# Tuning a minibinder against a Leptospira hemerythrin domain

The target is a hemerythrin HHE cation-binding domain protein from Leptospira.

Target sequence: MQSEIYKRQNAGLKRLALELTRILRTESVEKRVSEVIDILASINAKFSEHIMTESNLILFEILPEIELRSTEFGFCERSSRNELKNQIRKYVTNWSLPSKILEKPESFVEDSNELVESLLLRLQKETDLLFPILGDPMLVSSEKI

Starting binder: MKELLKEFLEEYGDAEEDRLEAIEEAAKNPGFKKEYKRLIKQYDEFFKRAEEVIEKLIKEIEEEE

This is the structural model for those sequences.
């Protein structure tokens, strides 16, 4: 239940990041500023929700049942999550005004590319490291036997 | 057991900071208010569950002594 929500959030954030990238690469940001602002707000809000869902999964589902190894737990480390969360918040706050984007569109594109790269890398690590643990109830049951 | 308690306490502290930040962001960005109200409620539910687990872990550690 929470794991399905987590996987859907992962996919939704990937789609938002790729849509932002598409606009930045194929269209003038100046022509679609309102749509861009909506995407930024969605990324910030949905990533925050995603991190809370992840914390719920790690603390209440994974750690009590599986006894994470140090490699898997390293991915789940608080400082790594907090760095990206802070990066996204600062980015969205910095570019929350259409006039600022229109004033410095090249700086906005540079910051956006950095954010998307960090976000997509994180989301791929979730897919590689956490989804296998979450997606196999039979393996989890076998480990408890 | 002590390591799991440490992880819960650290995540609890992170969640409290995140909740305060969500309140601040909702105040700055009215368009965020609806989504952040949901998020703040999720943090409150997290705190309830975490406090129960933390209390249980403390009792188990004390019984080992």
């Amino acid at each position: 239940m929470q794991s399905e929500i987590y996987k859907r959030q992962n996919a939704g954030l990937k789609r938002l990041a790729l849509e932002l990238t598409r606009i930045l690469r194929t269209e003038s940001v100046e022509k679609r500023v309102s749509e861009v602002i909506d995407i930024l707000a969605s990324i910030n809000a949905k990533f925050s929700e995603h991190i809370m869902t992840e914390s719920n999964l790690i603390l209440f589902e994974i750690l009590p049942e599986i006894e994470l190894r140090s490699t898997e737990f390293g991915f789940c480390e608080r400082s790594s999550r907090n760095e990206l969360k802070n990066q996204i918040r600062k980015y969205v706050t910095n570019w929350s005004l259409p006039s600022k984007i229109l004033e410095k569109p090249e700086s906005f594109v540079e910051d956006s590319n950095e954010l998307v790269e960090s976000l997509l890398l994180r989301l791929q690590k979730e897919t590689d490291l956490l989804f296998p643990i979450l997606g196999d109830p039979m393996l989890v049951s076998s480990e408890k036997i | 057991m002590k390591e799991l308690l440490k992880e819960f306490l650290e995540e609890y502290g992170d969640a409290e900071e995140d909740r305060l930040e969500a309140i601040e962001e909702a105040a700055k960005n009215p368009g965020f208010k609806k989504e952040y109200k949901r998020l703040i409620k999720q943090y409150d539910e997290f705190f309830k569950r975490a406090e129960e687990v933390i209390e249980k872990l403390i009792k188990e550690i004390e019984e080992e002594e």

All structures and binding effects described here are computed predictions, not experimental measurements.

## 1. Tyr36Trp/Arg38Ala

Both mutations sit in the binder's second helix. Tyr36 hydrogen-bonds to the target's Asn44 and rests against Ala45, while Arg38 forms a salt bridge with the target's Glu49.

Predicted affinity rises, and this mutant becomes the parent, the design that new mutations build on. Trp36 lies across Asn44, Ala45 and Ser48, and Ala38 makes no lasting contact. The broader ring may cover these small target side chains well enough to outweigh the lost polar bonds, but neither mutation can be credited alone.

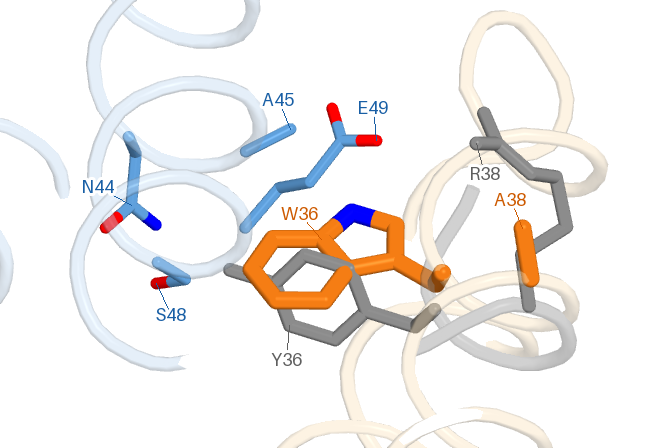
Tyr36Trp/Arg38Ala beside target Asn44, Ala45, Ser48 and Glu49, with old side chains in gray, new ones in orange and target residues in blue. In every panel, a dashed line is a polar contact in that particular model; the text goes by what most predictions agree on, which may be fewer bonds.

## 2. Phe8Tyr

Phe8, in the binder's first helix, sits against the target's hydrophobic Leu59 and Phe60.

The mutant is predicted to bind better and takes over as parent. Tyr8 touches Leu59 and Leu63, and hydrogen-bonds to the Leu59 backbone. Tyrosine probably suits this spot because it keeps the aromatic packing while adding a polar anchor.

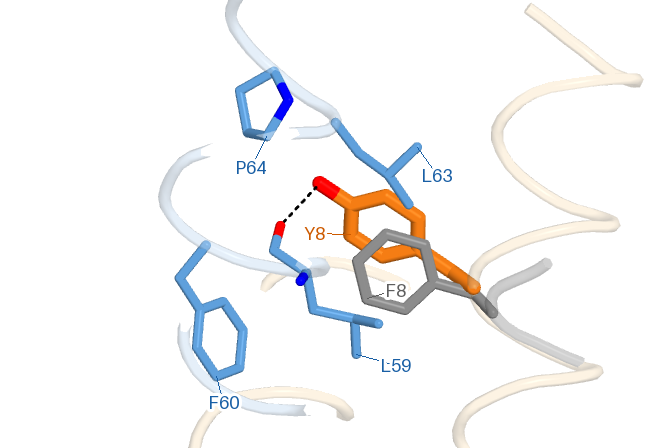
Phe8Tyr with target Leu59, Phe60, Leu63 and Pro64.

## 3. Glu11Met/Glu21Thr

In the first helix, Glu11 hydrogen-bonds to the target's Ser55, touches Leu59 and pairs with Arg81. Glu21 forms salt bridges with the target's Lys85 and Arg89.

Predicted affinity hardly moves, so the parent stays. Met11 nestles against Ser55, Ile58 and Leu59, and Thr21 still touches Arg89. Either the new packing offsets the lost charge pairs, or those pairs contribute little.

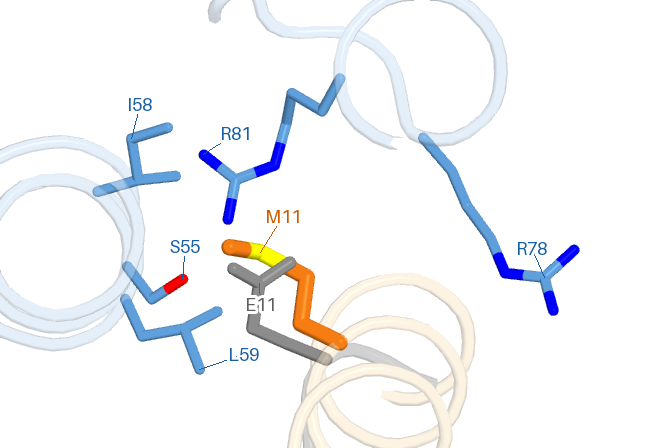
Glu11Met with target Ser55, Ile58, Leu59, Arg78 and Arg81.

## 4. Phe46Asn

From the second helix, Phe46 reaches the target's Met52, Ser55, Asn56, Leu59 and Phe60.

Predicted affinity falls sharply, with no reliable placement of the binder, and the mutation is dropped. A small polar amide likely cannot replace a large ring in the middle of this mostly hydrophobic patch.

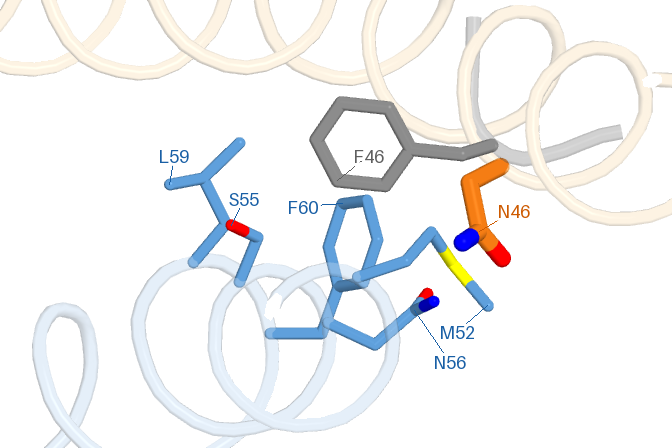
Phe46Asn overlaid on the parent's pose, with target Met52, Ser55, Asn56, Leu59 and Phe60.

## 5. Tyr43Phe

Tyr43, a turn earlier in the same helix, leans on the target's Met52. Phenylalanine keeps the ring and removes the hydroxyl.

This mutant is predicted to bind far worse and is set aside. Its position on the target becomes uncertain. The hydroxyl seems to matter, though the contacts don't show why: it has no evident hydrogen-bond partner on the target.

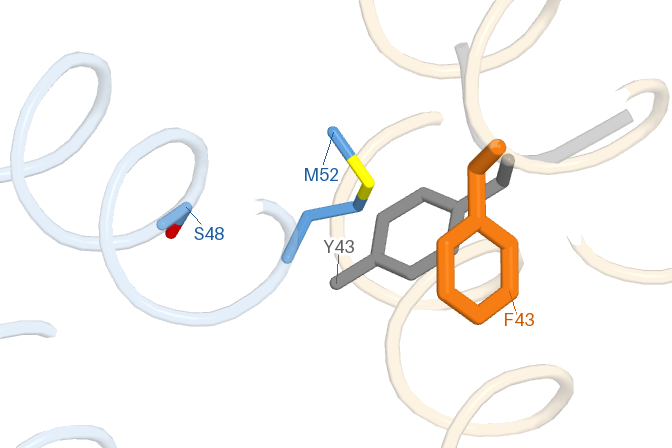
Tyr43Phe superimposed on the parent's pose, with target Ser48 and Met52.

## 6. Glu24Asp

Glu24, in the first helix, makes a salt bridge with the target's Arg89. Aspartate carries the same charge on a shorter side chain.

A large fall in predicted affinity leaves the parent in place. Asp24 has no steady contact, and the binder shifts: Tyr8 loses its hold on the target's Leu59, while Met1 and Leu4 meet the target's Phe73. Shorter reach or aspartate's weaker preference for helices could be the trigger, and the disruption at Tyr8 may account for much of the cost.

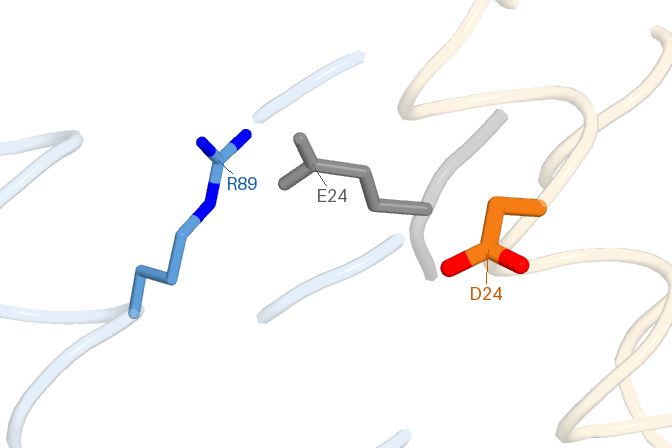
Glu24Asp with target Arg89.

## 7. Leu4Pro

Near the start of the first helix, Leu4 rests on the target's Leu63.

Binding is predicted to be much worse, with no convincing docked arrangement, so leucine stays. Proline lacks both leucine's reach and a backbone NH, so it probably gives up the hydrophobic contact and unsettles the helix.

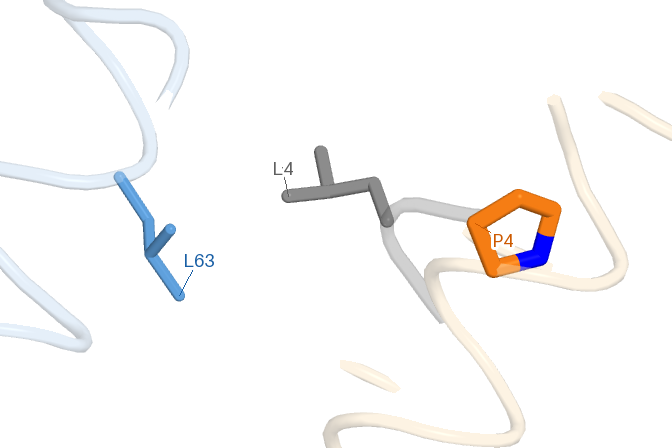
Leu4Pro laid over the parent's pose, with target Leu63.

## 8. Arg49Asp

The binder's Arg49, in the second helix, lies against the target's Phe60.

Predicted affinity falls steeply, the modelled complex becomes unreliable, and the parent is kept. Arginine's long chain and flat, positive tip can both sit well on an aromatic ring. Short, negative aspartate offers neither, which may explain the loss.

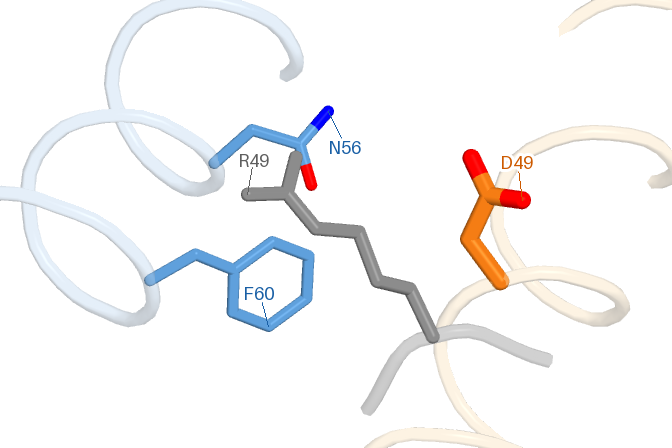
Arg49Asp with target Asn56 and Phe60.

## 9. Tyr43Asn

Here the binder's Tyr43, which contacts the target's Met52, becomes a small polar residue.

The mutant is predicted to bind much worse, finds no dependable binding position and is discarded. Taken with Tyr43Phe, this suggests that neither a ring nor a polar group is enough by itself, and that the position needs the whole tyrosine.

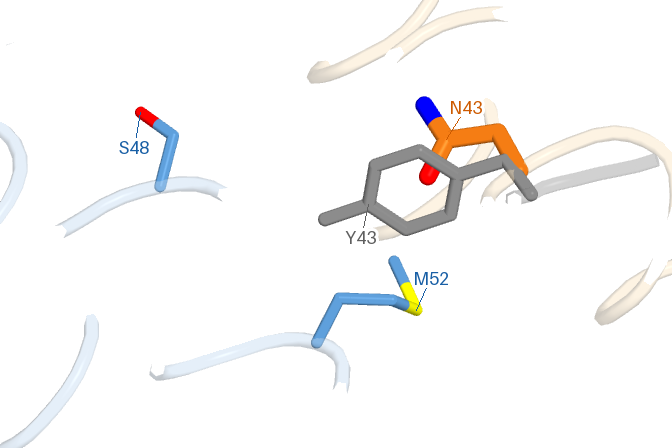
Tyr43Asn with target Ser48 and Met52.

## 10. Glu11Gln

The binder's Glu11 contacts the target's Ser55, Leu59 and Arg81. Glutamine keeps its shape but removes the charge.

Predicted affinity is essentially unchanged, and so is the parent. Gln11 still touches Leu59 and now hydrogen-bonds to Arg81, which also gains a salt bridge from the binder's Asp14. As in mutant 3, the charge at position 11 looks dispensable, perhaps because a neighbour can compensate.

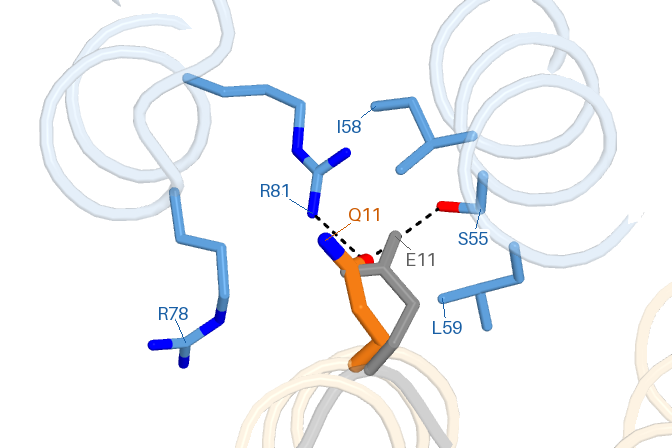
Glu11Gln with target Ser55, Ile58, Leu59, Arg78 and Arg81.

## 11. Lys28Gln/Arg49Phe

The binder's Lys28 hydrogen-bonds to the target's Thr93 and sits near the similarly charged Arg89. Arg49 covers the target's Phe60.

Together the mutations bring a large fall in predicted affinity and an uncertain pose, so neither is kept. Position 49 is the likelier cause, since aspartate there was also costly and mutant 3 lost the Thr93 bond without apparent harm. Lys28Gln is not tested alone, however.

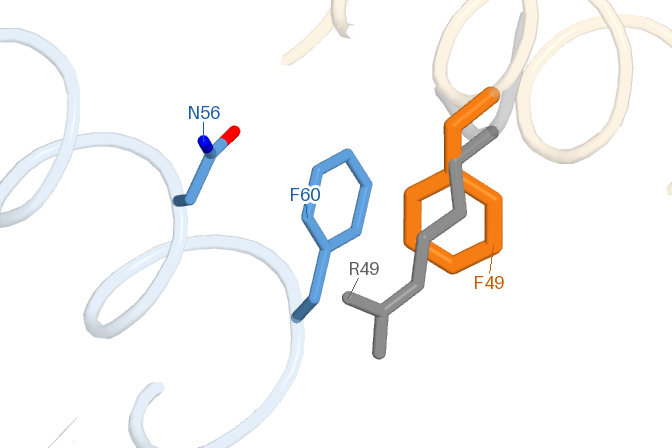
Arg49Phe with target Asn56 and Phe60.

## 12. Asp14Gln/Tyr43Phe

In the first helix, Asp14 pairs with the target's Arg78 and hydrogen-bonds to Asn82. Tyr43 contacts the target's Met52.

This pair is predicted to bind far worse, without a trustworthy pose, and is dropped. Tyr43Phe does that by itself, so we learn only that Asp14Gln does not rescue it.

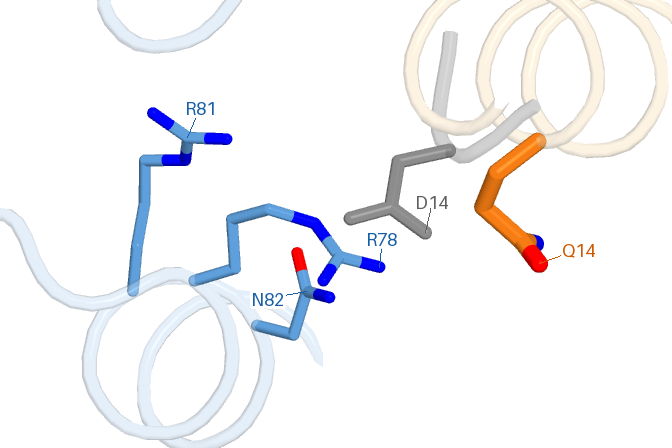
Asp14Gln overlaid on the parent's pose, with target Arg78, Arg81 and Asn82.

## 13. Glu11Arg/Phe46Asn

The binder's Glu11 pairs with the target's Arg81 and touches Ser55 and Leu59. Phe46 sits among the target's Met52, Leu59 and Phe60.

Predicted affinity falls a long way and the binder cannot be placed with confidence, so the parent stands. Phe46Asn alone is enough for that. Arg11 might also repel the target's Arg78 and Arg81, but its effect cannot be separated.

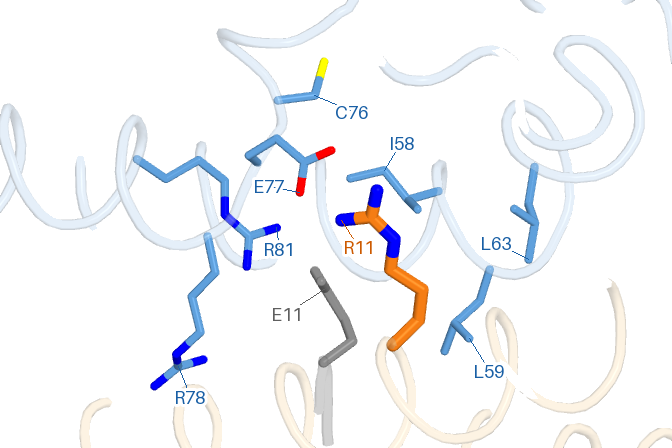
Glu11Arg with target Ile58, Leu59, Leu63, Arg78 and Arg81.

## 14. Glu7Leu

Glu7, in the first helix, only grazes the target's Leu63.

Predicted affinity rises sharply, making this mutant the new parent. Leu7 settles against the target's Leu59, and the binder's Asp14 gains a salt bridge with Arg81. That bridge also appeared in mutant 10 without benefit, so the likelier explanation is that leucine replaces a poorly used charge with hydrophobic packing, alongside Leu4 and Tyr8.

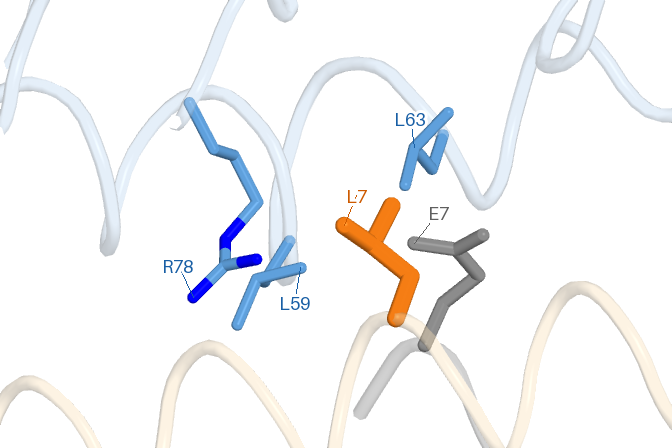
Glu7Leu with target Leu59, Leu63 and Arg78.

## 15. Glu21Ala

The binder's Glu21 lies against the target's Arg89 and forms salt bridges with it and Lys85.

The mutant is predicted to bind about as well as the parent, which is retained. Ala21 merely brushes Arg89. The binder's Glu24 and Glu25 also lose their bridges to that arginine, while Asp18 gains one. These charge pairs appear interchangeable, so a lost bridge alone is unlikely to explain Glu24Asp.

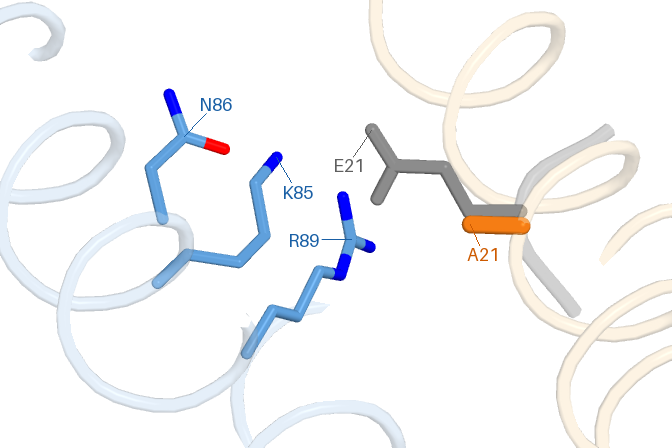
Glu21Ala with target Lys85, Asn86 and Arg89.

## 16. Leu4Tyr

The binder's Leu4, in contact with the target's Leu63, becomes a larger aromatic residue.

Predicted affinity falls heavily, and the mutation is not kept. Tyr4 still touches Leu63, but the binder's Leu7 comes away from Leu59 and Asp14 loses its bridge to Arg81. The bulky ring may prop the helix away from the target. Given the proline result too, leucine's size and shape seem well matched here.

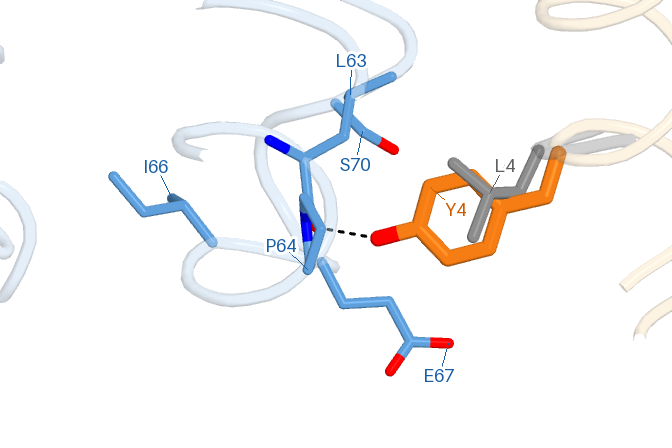
Leu4Tyr with target Leu63, Pro64, Ile66, Glu67 and Ser70.

## 17. Glu25Arg

Glu25, late in the first helix, forms a salt bridge with the target's Arg89. Arginine reverses its charge.

There is no clear change in predicted affinity, and the parent carries on. Arg25 hydrogen-bonds to the target's Thr93 and the backbone of Arg89. The binder's Glu21 loses its salt bridges while Asp18 picks up Arg89, so this polar region again seems able to trade contacts at little cost.

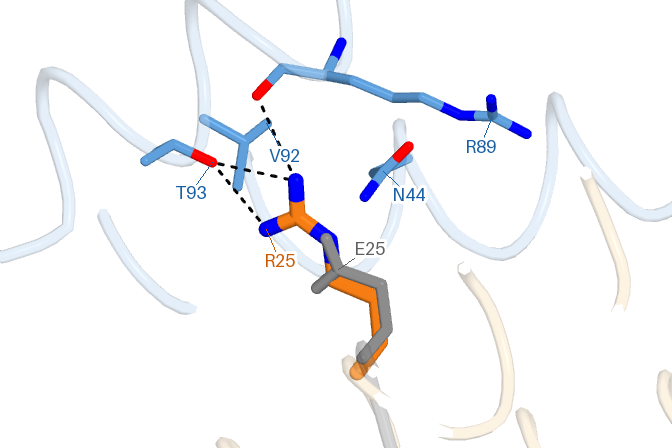
Glu25Arg with target Asn44, Arg89, Val92 and Thr93.

## 18. Ala50Trp

Ala50, in the second helix, makes only glancing contact with the target's Phe60.

The mutant is predicted to bind worse, so alanine stays. Trp50 only skims Leu59 and Phe60, and the binder's Glu11 loses a salt bridge with Arg78. The ring apparently adds bulk without finding a surface to pack against.

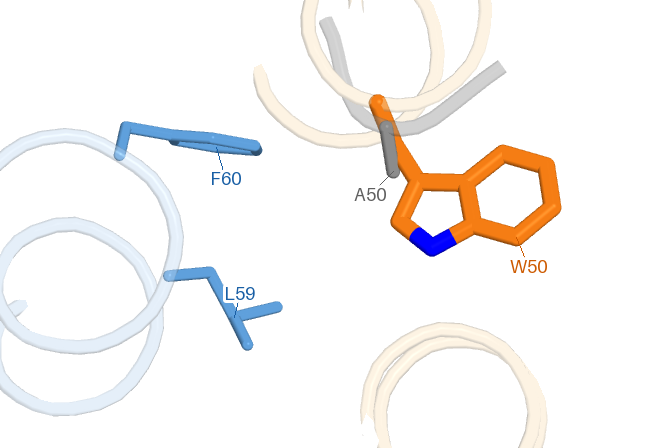
Ala50Trp with target Leu59 and Phe60.

## 19. Trp36Leu/Tyr43Phe

The binder's Trp36 covers the target's Asn44, Ala45 and Ser48, and Tyr43 meets Met52.

Predicted affinity falls drastically, no credible pose emerges, and the parent remains. Every mutant carrying Tyr43Phe behaves this way, so the effect of leucine at position 36 is unknown.

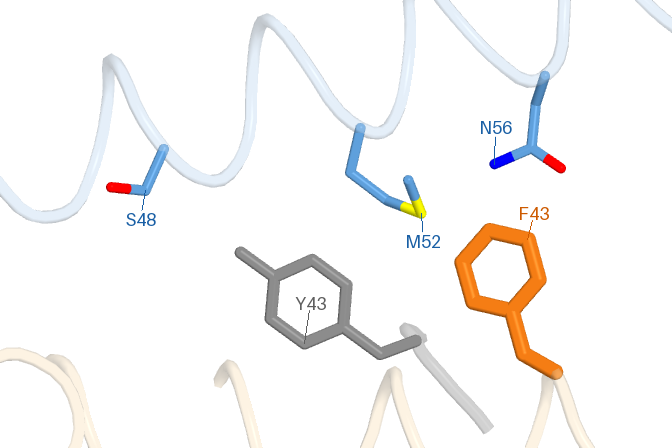
Tyr43Phe superimposed on the parent's pose, with target Ser48, Met52 and Asn56.

## What this target wants from a binder

The best design is mutant 14, which carries Glu7Leu/Phe8Tyr/Tyr36Trp/Arg38Ala. It has a confidently modelled interface and is predicted to bind far better than the starting binder.

Final binder: MKELLKLYLEEYGDAEEDRLEAIEEAAKNPGFKKEWKALIKQYDEFFKRAEEVIEKLIKEIEEEE

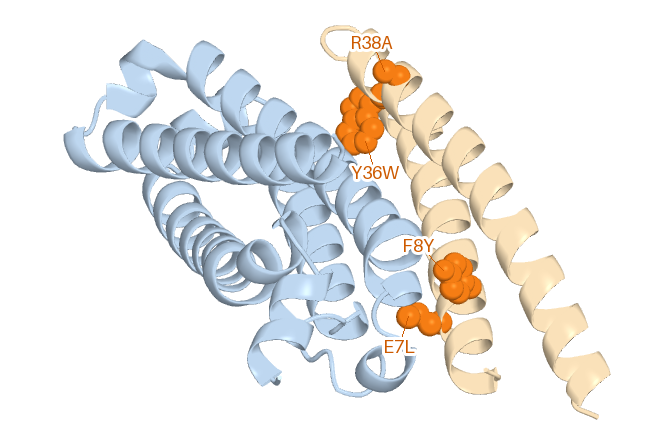
The whole final complex, with the target in pale blue, the binder in pale orange and side chains that differ from the start as orange spheres.

The predictions chiefly favor well-fitted packing on the target's Met52, Leu59, Phe60 and Leu63. On the binder's first helix, that means leucines at 4 and 7, and a tyrosine at 8 that can bond to the Leu59 backbone. On the second, it means tyrosine at 43, a large hydrophobic ring at 46 and arginine at 49. Tryptophan at 36, over the target's Asn44, Ala45 and Ser48, is favored in combination with alanine at 38.

Opposite the target's Arg78, Arg81, Lys85 and Arg89, the binder is largely acidic, but the predictions tolerate giving up the negative charge at 11, 21 or 25. Position 24 is best left as glutamate.

The predictions argue against proline or a bulky ring at 4, tryptophan at 50, short polar residues at 43, 46 or 49, and two seemingly conservative swaps, Tyr43Phe and Glu24Asp.